Recognition of a bacterial ketosteroid isomerase by a helical minibinder

The chemical problem at this site on bacterial ketosteroid isomerase is to cover a surface of mixed character. Its strands present valines, tyrosines and a cysteine among charged and polar side chains, with loops and helices nearby. A binder must shield nonpolar atoms from water without stranding polar groups that need partners.

Target sequence: MSLNAESERIIRELYAAAEVQDVEKFISLFTEDGTFNDESAGKIYTGKKELGLPVEIYATAFPDMHRELYDMYVSGDVVVVELSLNGTHKGPLALPAGTIPATGNEIHAPCCDVFRIINGKVQSFNCYTAATVMLGQLGVLGNLGAAIAGAGK

Starting binder: MSEEIEKLVDRLEAHPEDFTLEEIIELFTRVLRSPEVKEDPELFEEIVKRIARGGVAKALEEVLARQSS

Predicted structure:
Amino acid sequence: MSLNAESERIIRELYAAAEVQDVEKFISLFTEDGTFNDESAGKIYTGKKELGLPVEIYATAFPDMHRELYDMYVSGDVVVVELSLNGTHKGPLALPAGTIPATGNEIHAPCCDVFRIINGKVQSFNCYTAATVMLGQLGVLGNLGAAIAGAGK
Amino acid sequence: MSEEIEKLVDRLEAHPEDFTLEEIIELFTRVLRSPEVKEDPELFEEIVKRIARGGVAKALEEVLARQSS
């Protein structure tokens, strides 16, 4: 199996774990010092305690969360994926700035994921989500402070 | 990587306000289809991340512009 084919297999396995909310499997696909950087949120997750949190956060907010993969670009040990995050906002969405209570709105948020793989495991995962598109779809862009303050109650 | 793409990426990082979202998407697509990208994983990772950061910065600018209306 070529390096490109192996890299693609590993990343498809990672997305499959996220899709079914298999957090332990998701974490197991990272190197010991691997990182998950949510660039639009400005939050880096690392270690067994933190790496699964983005999967859990989105599954809580969007119980029907589905990641639709459009294109995968592989160059050796680097994989770039164009995708969308899709779901219905039925639970609290815990962001670094605060929690947005369920809105009932649907999202379809464009996302670009960039992976570096070392020794068959994800060394870094950088996620570039169009967060302002998502927040607009949730109906909170014009009143984000009020939406967050309501959740804090 | 062509000098044109490098100059555009440099400009996007320094002045994201000079780009539309459509222009950033076009630049992203050009890089992803570039033959040079397939030969150099480190360059591929670097350039894609730089463009993606510019897109995040542009999205923030649009939010701030809506709030100032």

The 69-residue binder begins with Phe28 and Leu32, on its second helix, against the target's strands. Lys38, on the third helix, makes a backbone hydrogen bond to target Ser75, and the long fourth helix runs across the strands to target Thr132 and Leu141. Each candidate is compared with the parent, the leading design at that point. All structures and binding effects here are computational estimates that only experiments could confirm.

1. I51V is predicted to boost binding greatly. Binder position 51, on the fourth helix, has no persistent contact with the target as isoleucine or valine, so the contacts do not explain the gain. Losing a methyl group may change how the binder's helices fit together. This candidate becomes the parent.

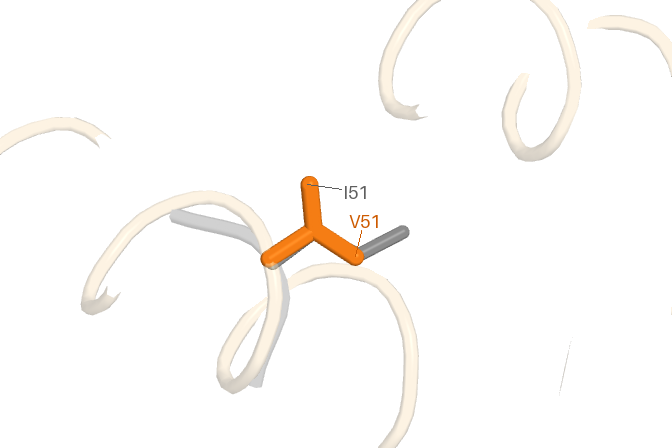
The I51V site, with no target residue near enough to draw; close-ups show old side chains in gray, new ones in orange and target residues in blue. Only one of the repeated predictions is pictured each time, with dashes for its possible hydrogen bonds; the description keeps to bonds found in a majority of the models.

2. With R53H, binding is predicted to weaken sharply. The parent's Arg53, on the fourth helix, forms a salt bridge with Glu39 in a target loop, whereas the variant cannot be placed reliably. Histidine is shorter and mostly uncharged at neutral pH, so it probably cannot sustain the pairing. Arginine stays.

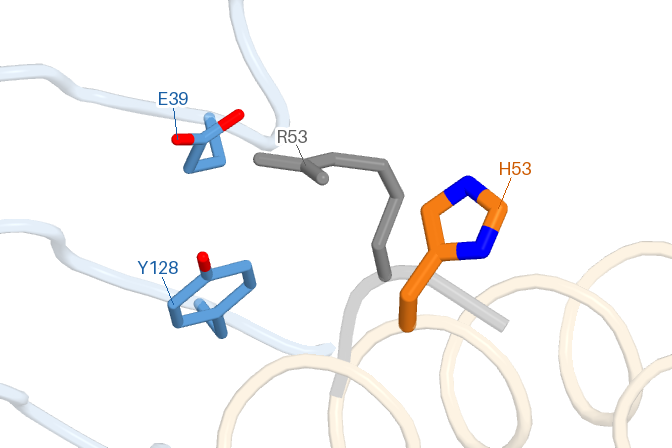
R53H beside target Glu39 and Tyr128.

3. L32H is predicted to destabilize the complex severely. Binder Leu32 lies against target Tyr73, Val80 and Glu82, and with histidine no dependable binding mode emerges. A rigid, polar ring is plausibly a poor substitute for leucine beside the tyrosine and valine. The mutation is dropped.

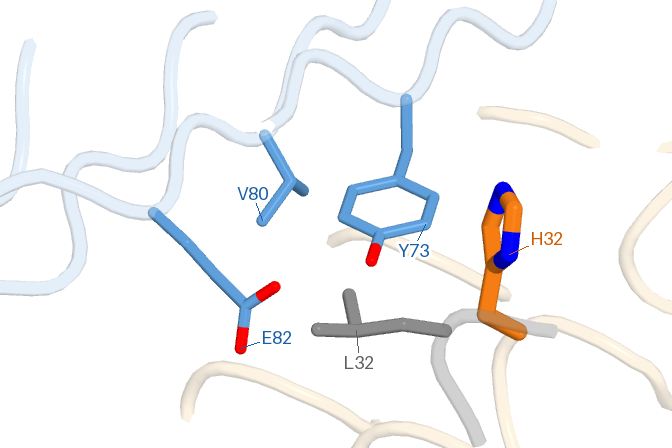
L32H overlaid on the parent's pose, with target Tyr73, Val80 and Glu82.

4. P41Y is predicted to diminish binding substantially. Pro41 begins the binder's fourth helix and rests on target Ser75 and Val78; the tyrosine variant's position is uncertain. Proline is compact and suits a helix's first turn, so tyrosine may both crowd the contact and loosen the backbone. Proline is retained.

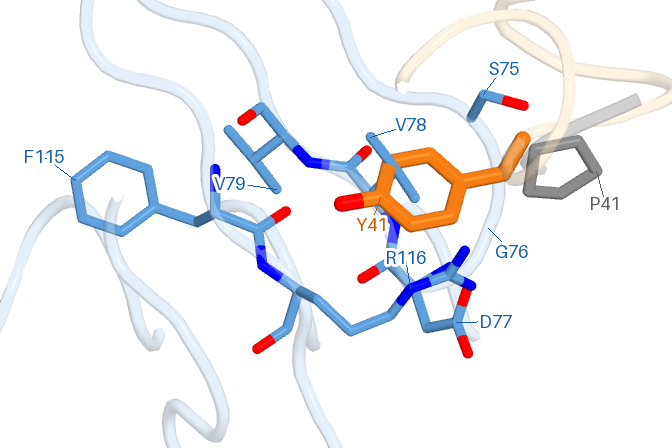
P41Y overlaid on the parent's pose, near target Ser75, Asp77, Val78 and Arg116.

5. F28Y adds only a hydroxyl group, yet is predicted to weaken binding greatly. Binder Phe28 meets target Glu82 and Cys112, while the variant has no trustworthy placement. The hydroxyl may lack room, or lose its water without finding a hydrogen-bond partner. The parent stands.

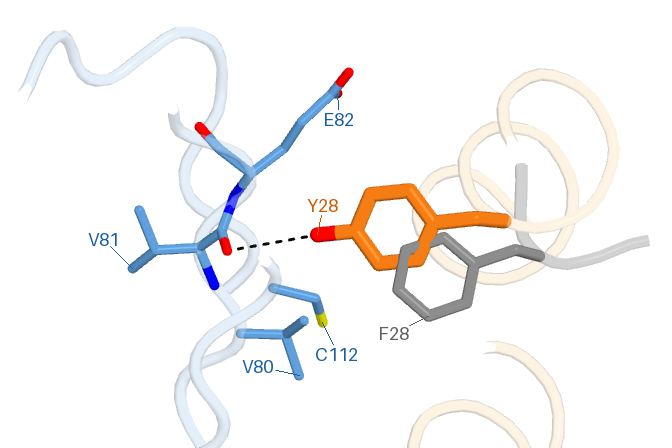
F28Y with target Val80, Val81, Glu82 and Cys112.

6. L60K is predicted to destabilize the complex markedly. Leu60, on the binder's fourth helix, only grazes target Thr132, and the lysine variant cannot be positioned with confidence. So marginal a contact hardly explains the loss; a charge here may disturb the binder's own packing. Leucine is kept.

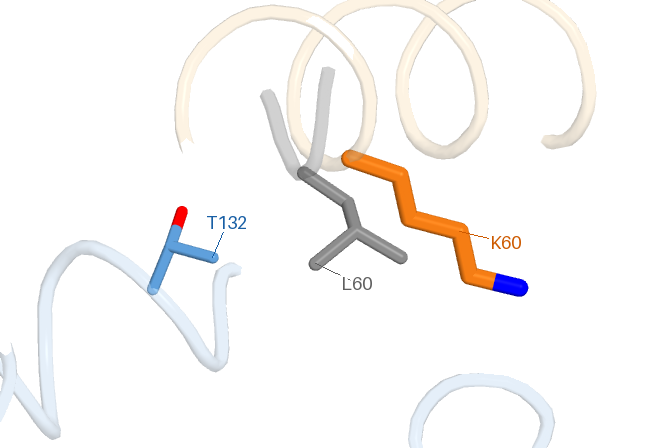
L60K overlaid on the parent's pose, next to target Thr132.

7. The charge reversal R53E is predicted to diminish binding sharply. An acid replaces the arginine that pairs with target Glu39, and no reliable arrangement is found. Like charges would repel, and together with R53H the result suggests a need for a long, positive side chain. Arginine again stays.

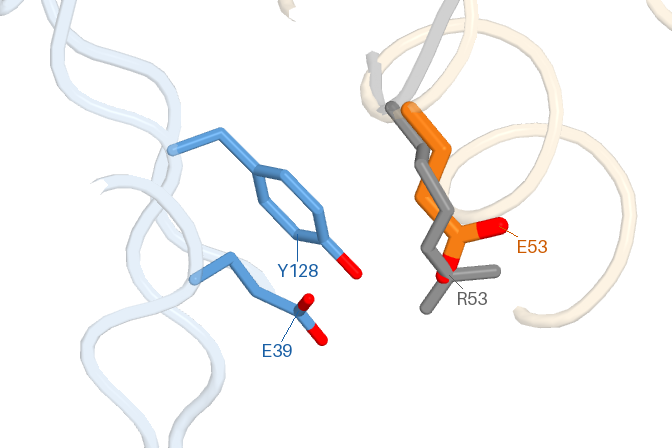
R53E overlaid on the parent's pose, with target Glu39 and Tyr128.

8. F44M is predicted to weaken binding. On the binder's fourth helix, methionine reaches the same target residues as phenylalanine: Tyr73, Ser75, Val78 and Val80. Elsewhere, binder Arg53 trades its salt bridge for contact with target Tyr128, binder Leu32 leaves target Glu82, and binder Ala59 gains a backbone hydrogen bond to target Thr132. A flexible chain may seat the helix less firmly than a flat ring. Phenylalanine remains.

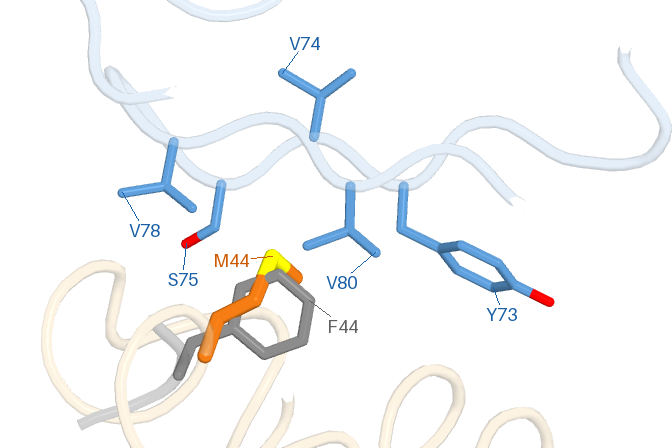
F44M among target Tyr73, Ser75, Val78 and Val80.

9. For K38T, binding is predicted to diminish greatly. The backbone hydrogen bond to target Ser75 survives, but binder Leu32 loses contact with target Val80. Threonine branches close to the backbone and is a weak helix former, so it may distort the third helix and shift its neighbors. It is not adopted.

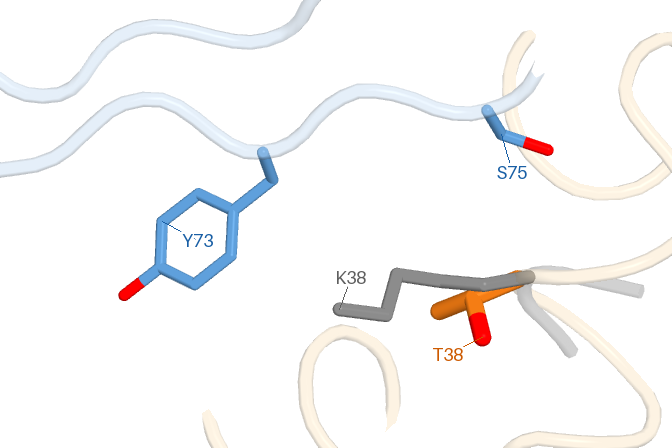
K38T near target Tyr73 and Ser75.

10. D40N is predicted to destabilize the complex. In the binder loop before the fourth helix, aspartate and asparagine both merely brush target Ser75, leaving the loss unexplained by contacts. Aspartate's charge may better support the start of that helix. The parent is unchanged.

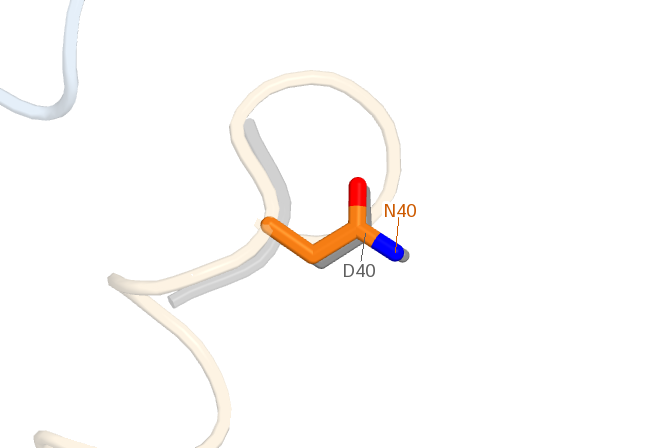
The D40N site, with no target residue near enough to draw.

11. R33N is predicted to weaken binding severely. Arg33, on the binder's second helix, makes no lasting target contact, yet the variant has no dependable binding mode. The cause may be indirect, since asparagine favors helices less than arginine and this position adjoins binder Leu32. Arginine is retained.

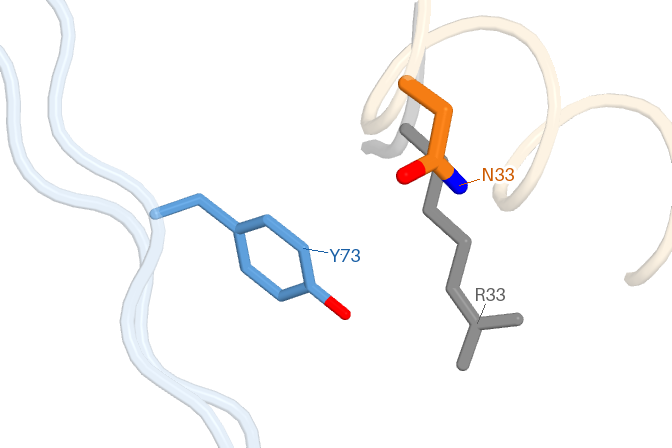
R33N near target Tyr73.

12. E45D/V56I/V63I, all on the binder's fourth helix, is predicted to diminish binding greatly. In the parent, Glu45 contacts target Val78 and forms a salt bridge with target Arg116. Binder Val56 skims target Ser40, Tyr128 and Thr129, and binder Val63 lies on target Thr132 and Leu141. The variant's placement is unreliable. Shortening the acid could break the salt bridge, but this candidate cannot separate the mutations. The set is discarded.

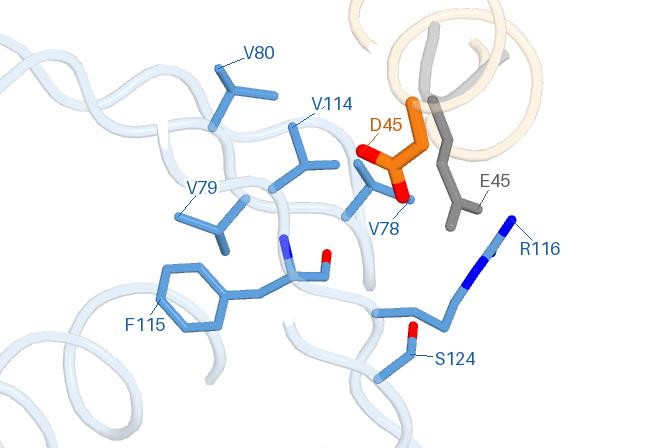
E45D overlaid on the parent's pose, with target Val78, Val114, Arg116 and Ser124.

13. L32F/A52M/A59G is predicted to destabilize the complex drastically, and no credible arrangement results. It enlarges binder Leu32, beside target Tyr73, Val80 and Glu82, and binder Ala52, which sits against target Tyr128. It also puts flexible glycine in the fourth helix, where Ala59 lightly touches target Thr132. Crowding or a less stable helix could be responsible, and no mutation can be singled out. None is kept.

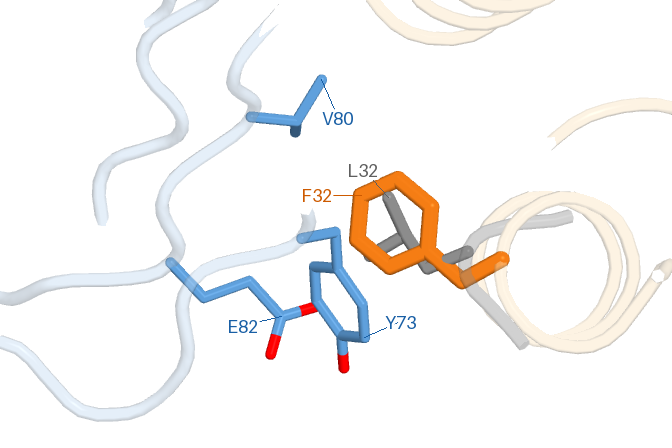
L32F with target Tyr73, Val80 and Glu82.

14. Q67H is predicted to diminish binding. Near the binder's C-terminus, Gln67 has glancing contact with target Leu141 and Gly142, while histidine settles against Leu141. Closer contact thus brings no benefit here, perhaps because a flexible amide better suits the backbone groups of this target helix. Glutamine stays.

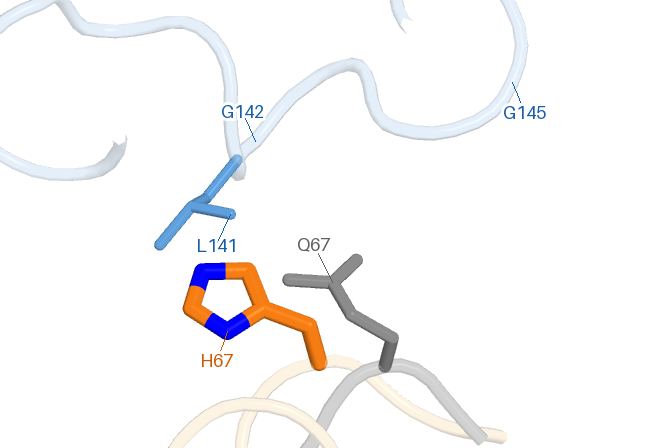
Q67H near target Leu141, Gly142 and Gly145.

15. V56I alone is predicted to strengthen binding. Where valine only skims target Ser40, Tyr128 and Thr129, isoleucine makes firm contact with Tyr128. The extra methyl group probably fills a gap beside the ring. The loss in candidate 12 therefore likely involves E45D, V63I or both. This candidate becomes the parent.

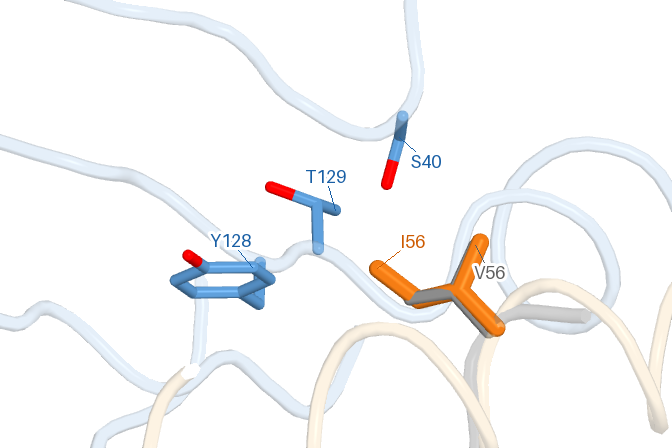
V56I with target Ser40, Tyr128 and Thr129.

16. V48A is predicted to destabilize the complex. Both side chains reach target Val80 from the fourth helix, but alanine offers less nonpolar surface. Binder Phe28 gains contact with target Tyr73 and Val80, and binder Thr29 hydrogen-bonds to Tyr73, while binder Leu32 and Pro41 lose target Glu82 and Val78, respectively. The rearrangement apparently fails to compensate, and valine is kept.

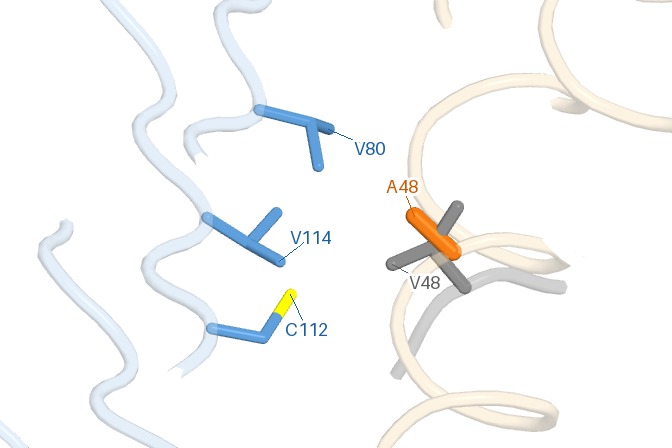
V48A with target Val80, Cys112 and Val114.

17. With R33N/K38Q/E39K, binding is predicted to weaken greatly. The binder shifts on the target, losing the light contacts of its Arg33 and Glu39 with target Tyr73 and Ser75, and the backbone hydrogen bond from position 38. Binder Glu45 also loses packing against target Arg116, and binder Gln67 loses the hydrogen bond it makes in this parent to target Leu141's backbone. R33N is a suspect, given candidate 11. The parent stands.

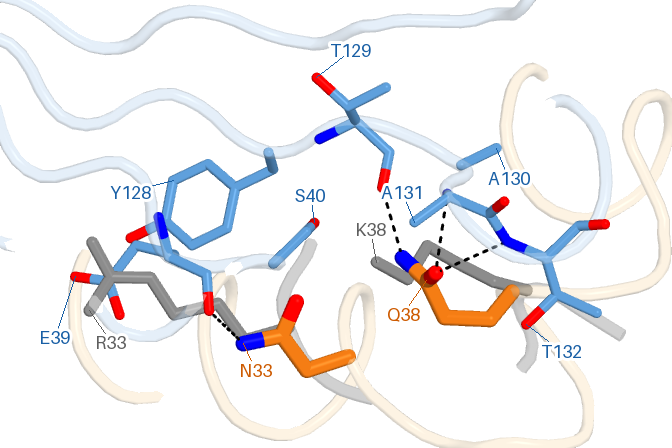
K38Q and R33N, with the parent overlaid on the new pose, near target Glu39, Ser40, Tyr128 and Thr132.

18. E6I/K38Q/E39K is predicted to stabilize the complex. Binder position 6, on the first helix, has no regular target contact before or after. Binder Gln38 preserves the backbone hydrogen bond to target Ser75, which Lys39 brushes as glutamate did. Binder Ile56 gains target Ser40, while binder Phe44 and Leu60 lose target Val78 and Thr132, respectively. These shifts do not clearly explain the gain, and no single mutation can be credited. The contrast with candidate 17 further implicates R33N there. All three mutations enter the parent.

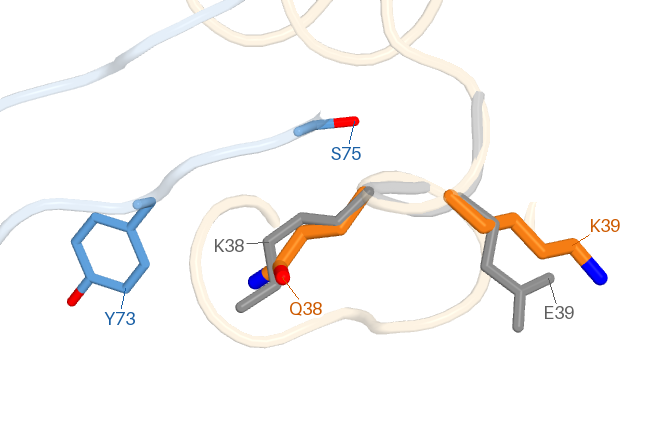
K38Q and E39K near target Tyr73 and Ser75.

19. I25L is predicted to leave binding essentially unchanged. Neither isomer contacts the target consistently from the binder's second helix, and renewed contact between binder Leu60 and target Thr132 brings no evident advantage. The parent is retained.

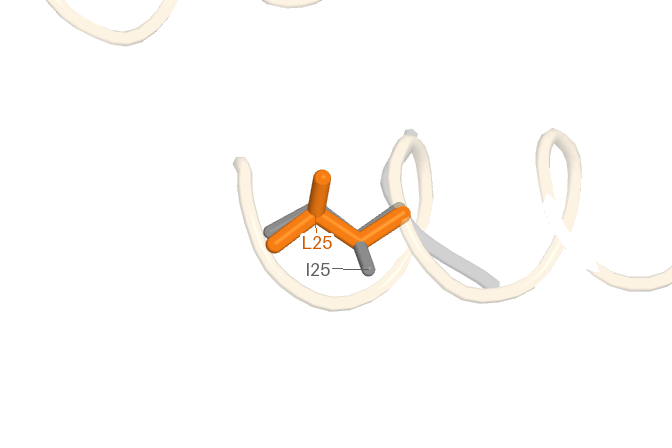
The I25L site, with no target residue near enough to draw.

Candidate 18 is the best design overall, carrying E6I/K38Q/E39K/I51V/V56I. Its interface is modelled with confidence, and it is predicted to bind far more strongly than the starting design.

Final binder: MSEEIIKLVDRLEAHPEDFTLEEIIELFTRVLRSPEVQKDPELFEEIVKRVARGGIAKALEEVLARQSS

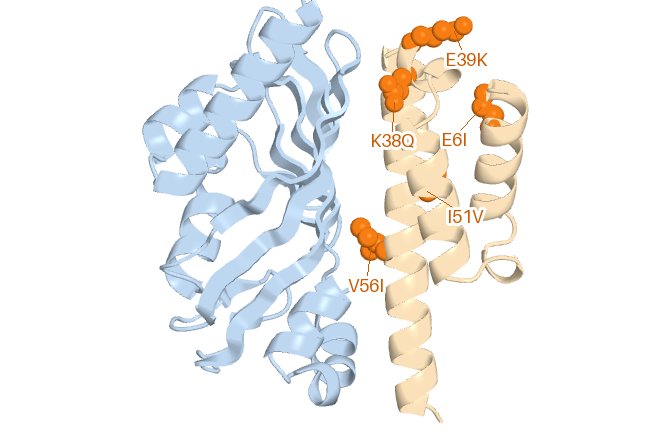
The final complex, with the target in pale blue, the binder in pale orange and side chains that differ from the start as orange spheres.

For this target, the predictions favor closely fitted nonpolar side chains over the strands. Binder Phe28, Leu32, Pro41, Phe44 and Val48 cover the patch around target Tyr73, Val78, Val80 and Cys112. Small Ala52 and larger Ile56 meet target Tyr128, and Val63 reaches target Thr132 and Leu141.

The favored design flanks this core with polar pairings. Binder Arg53 pairs with target Glu39, and binder Glu45 with target Arg116. Binder Lys49 and Gln67 hydrogen-bond to target Asn126 and the Leu141 backbone, respectively, and the backbone at binder position 38 bonds to target Ser75. Of these, only the Arg53 pairing is removed by single mutations, and both are strongly disfavored.

The predictions argue against polar rings at binder positions 28 and 32, a bulky ring at 41, methionine at 44, alanine at 48, threonine at 38 and histidine at 67. They also favor Arg33, Asp40, Val51 and Leu60, which touch the target little or not at all, suggesting that the residues supporting the binding face need as much care as the face itself.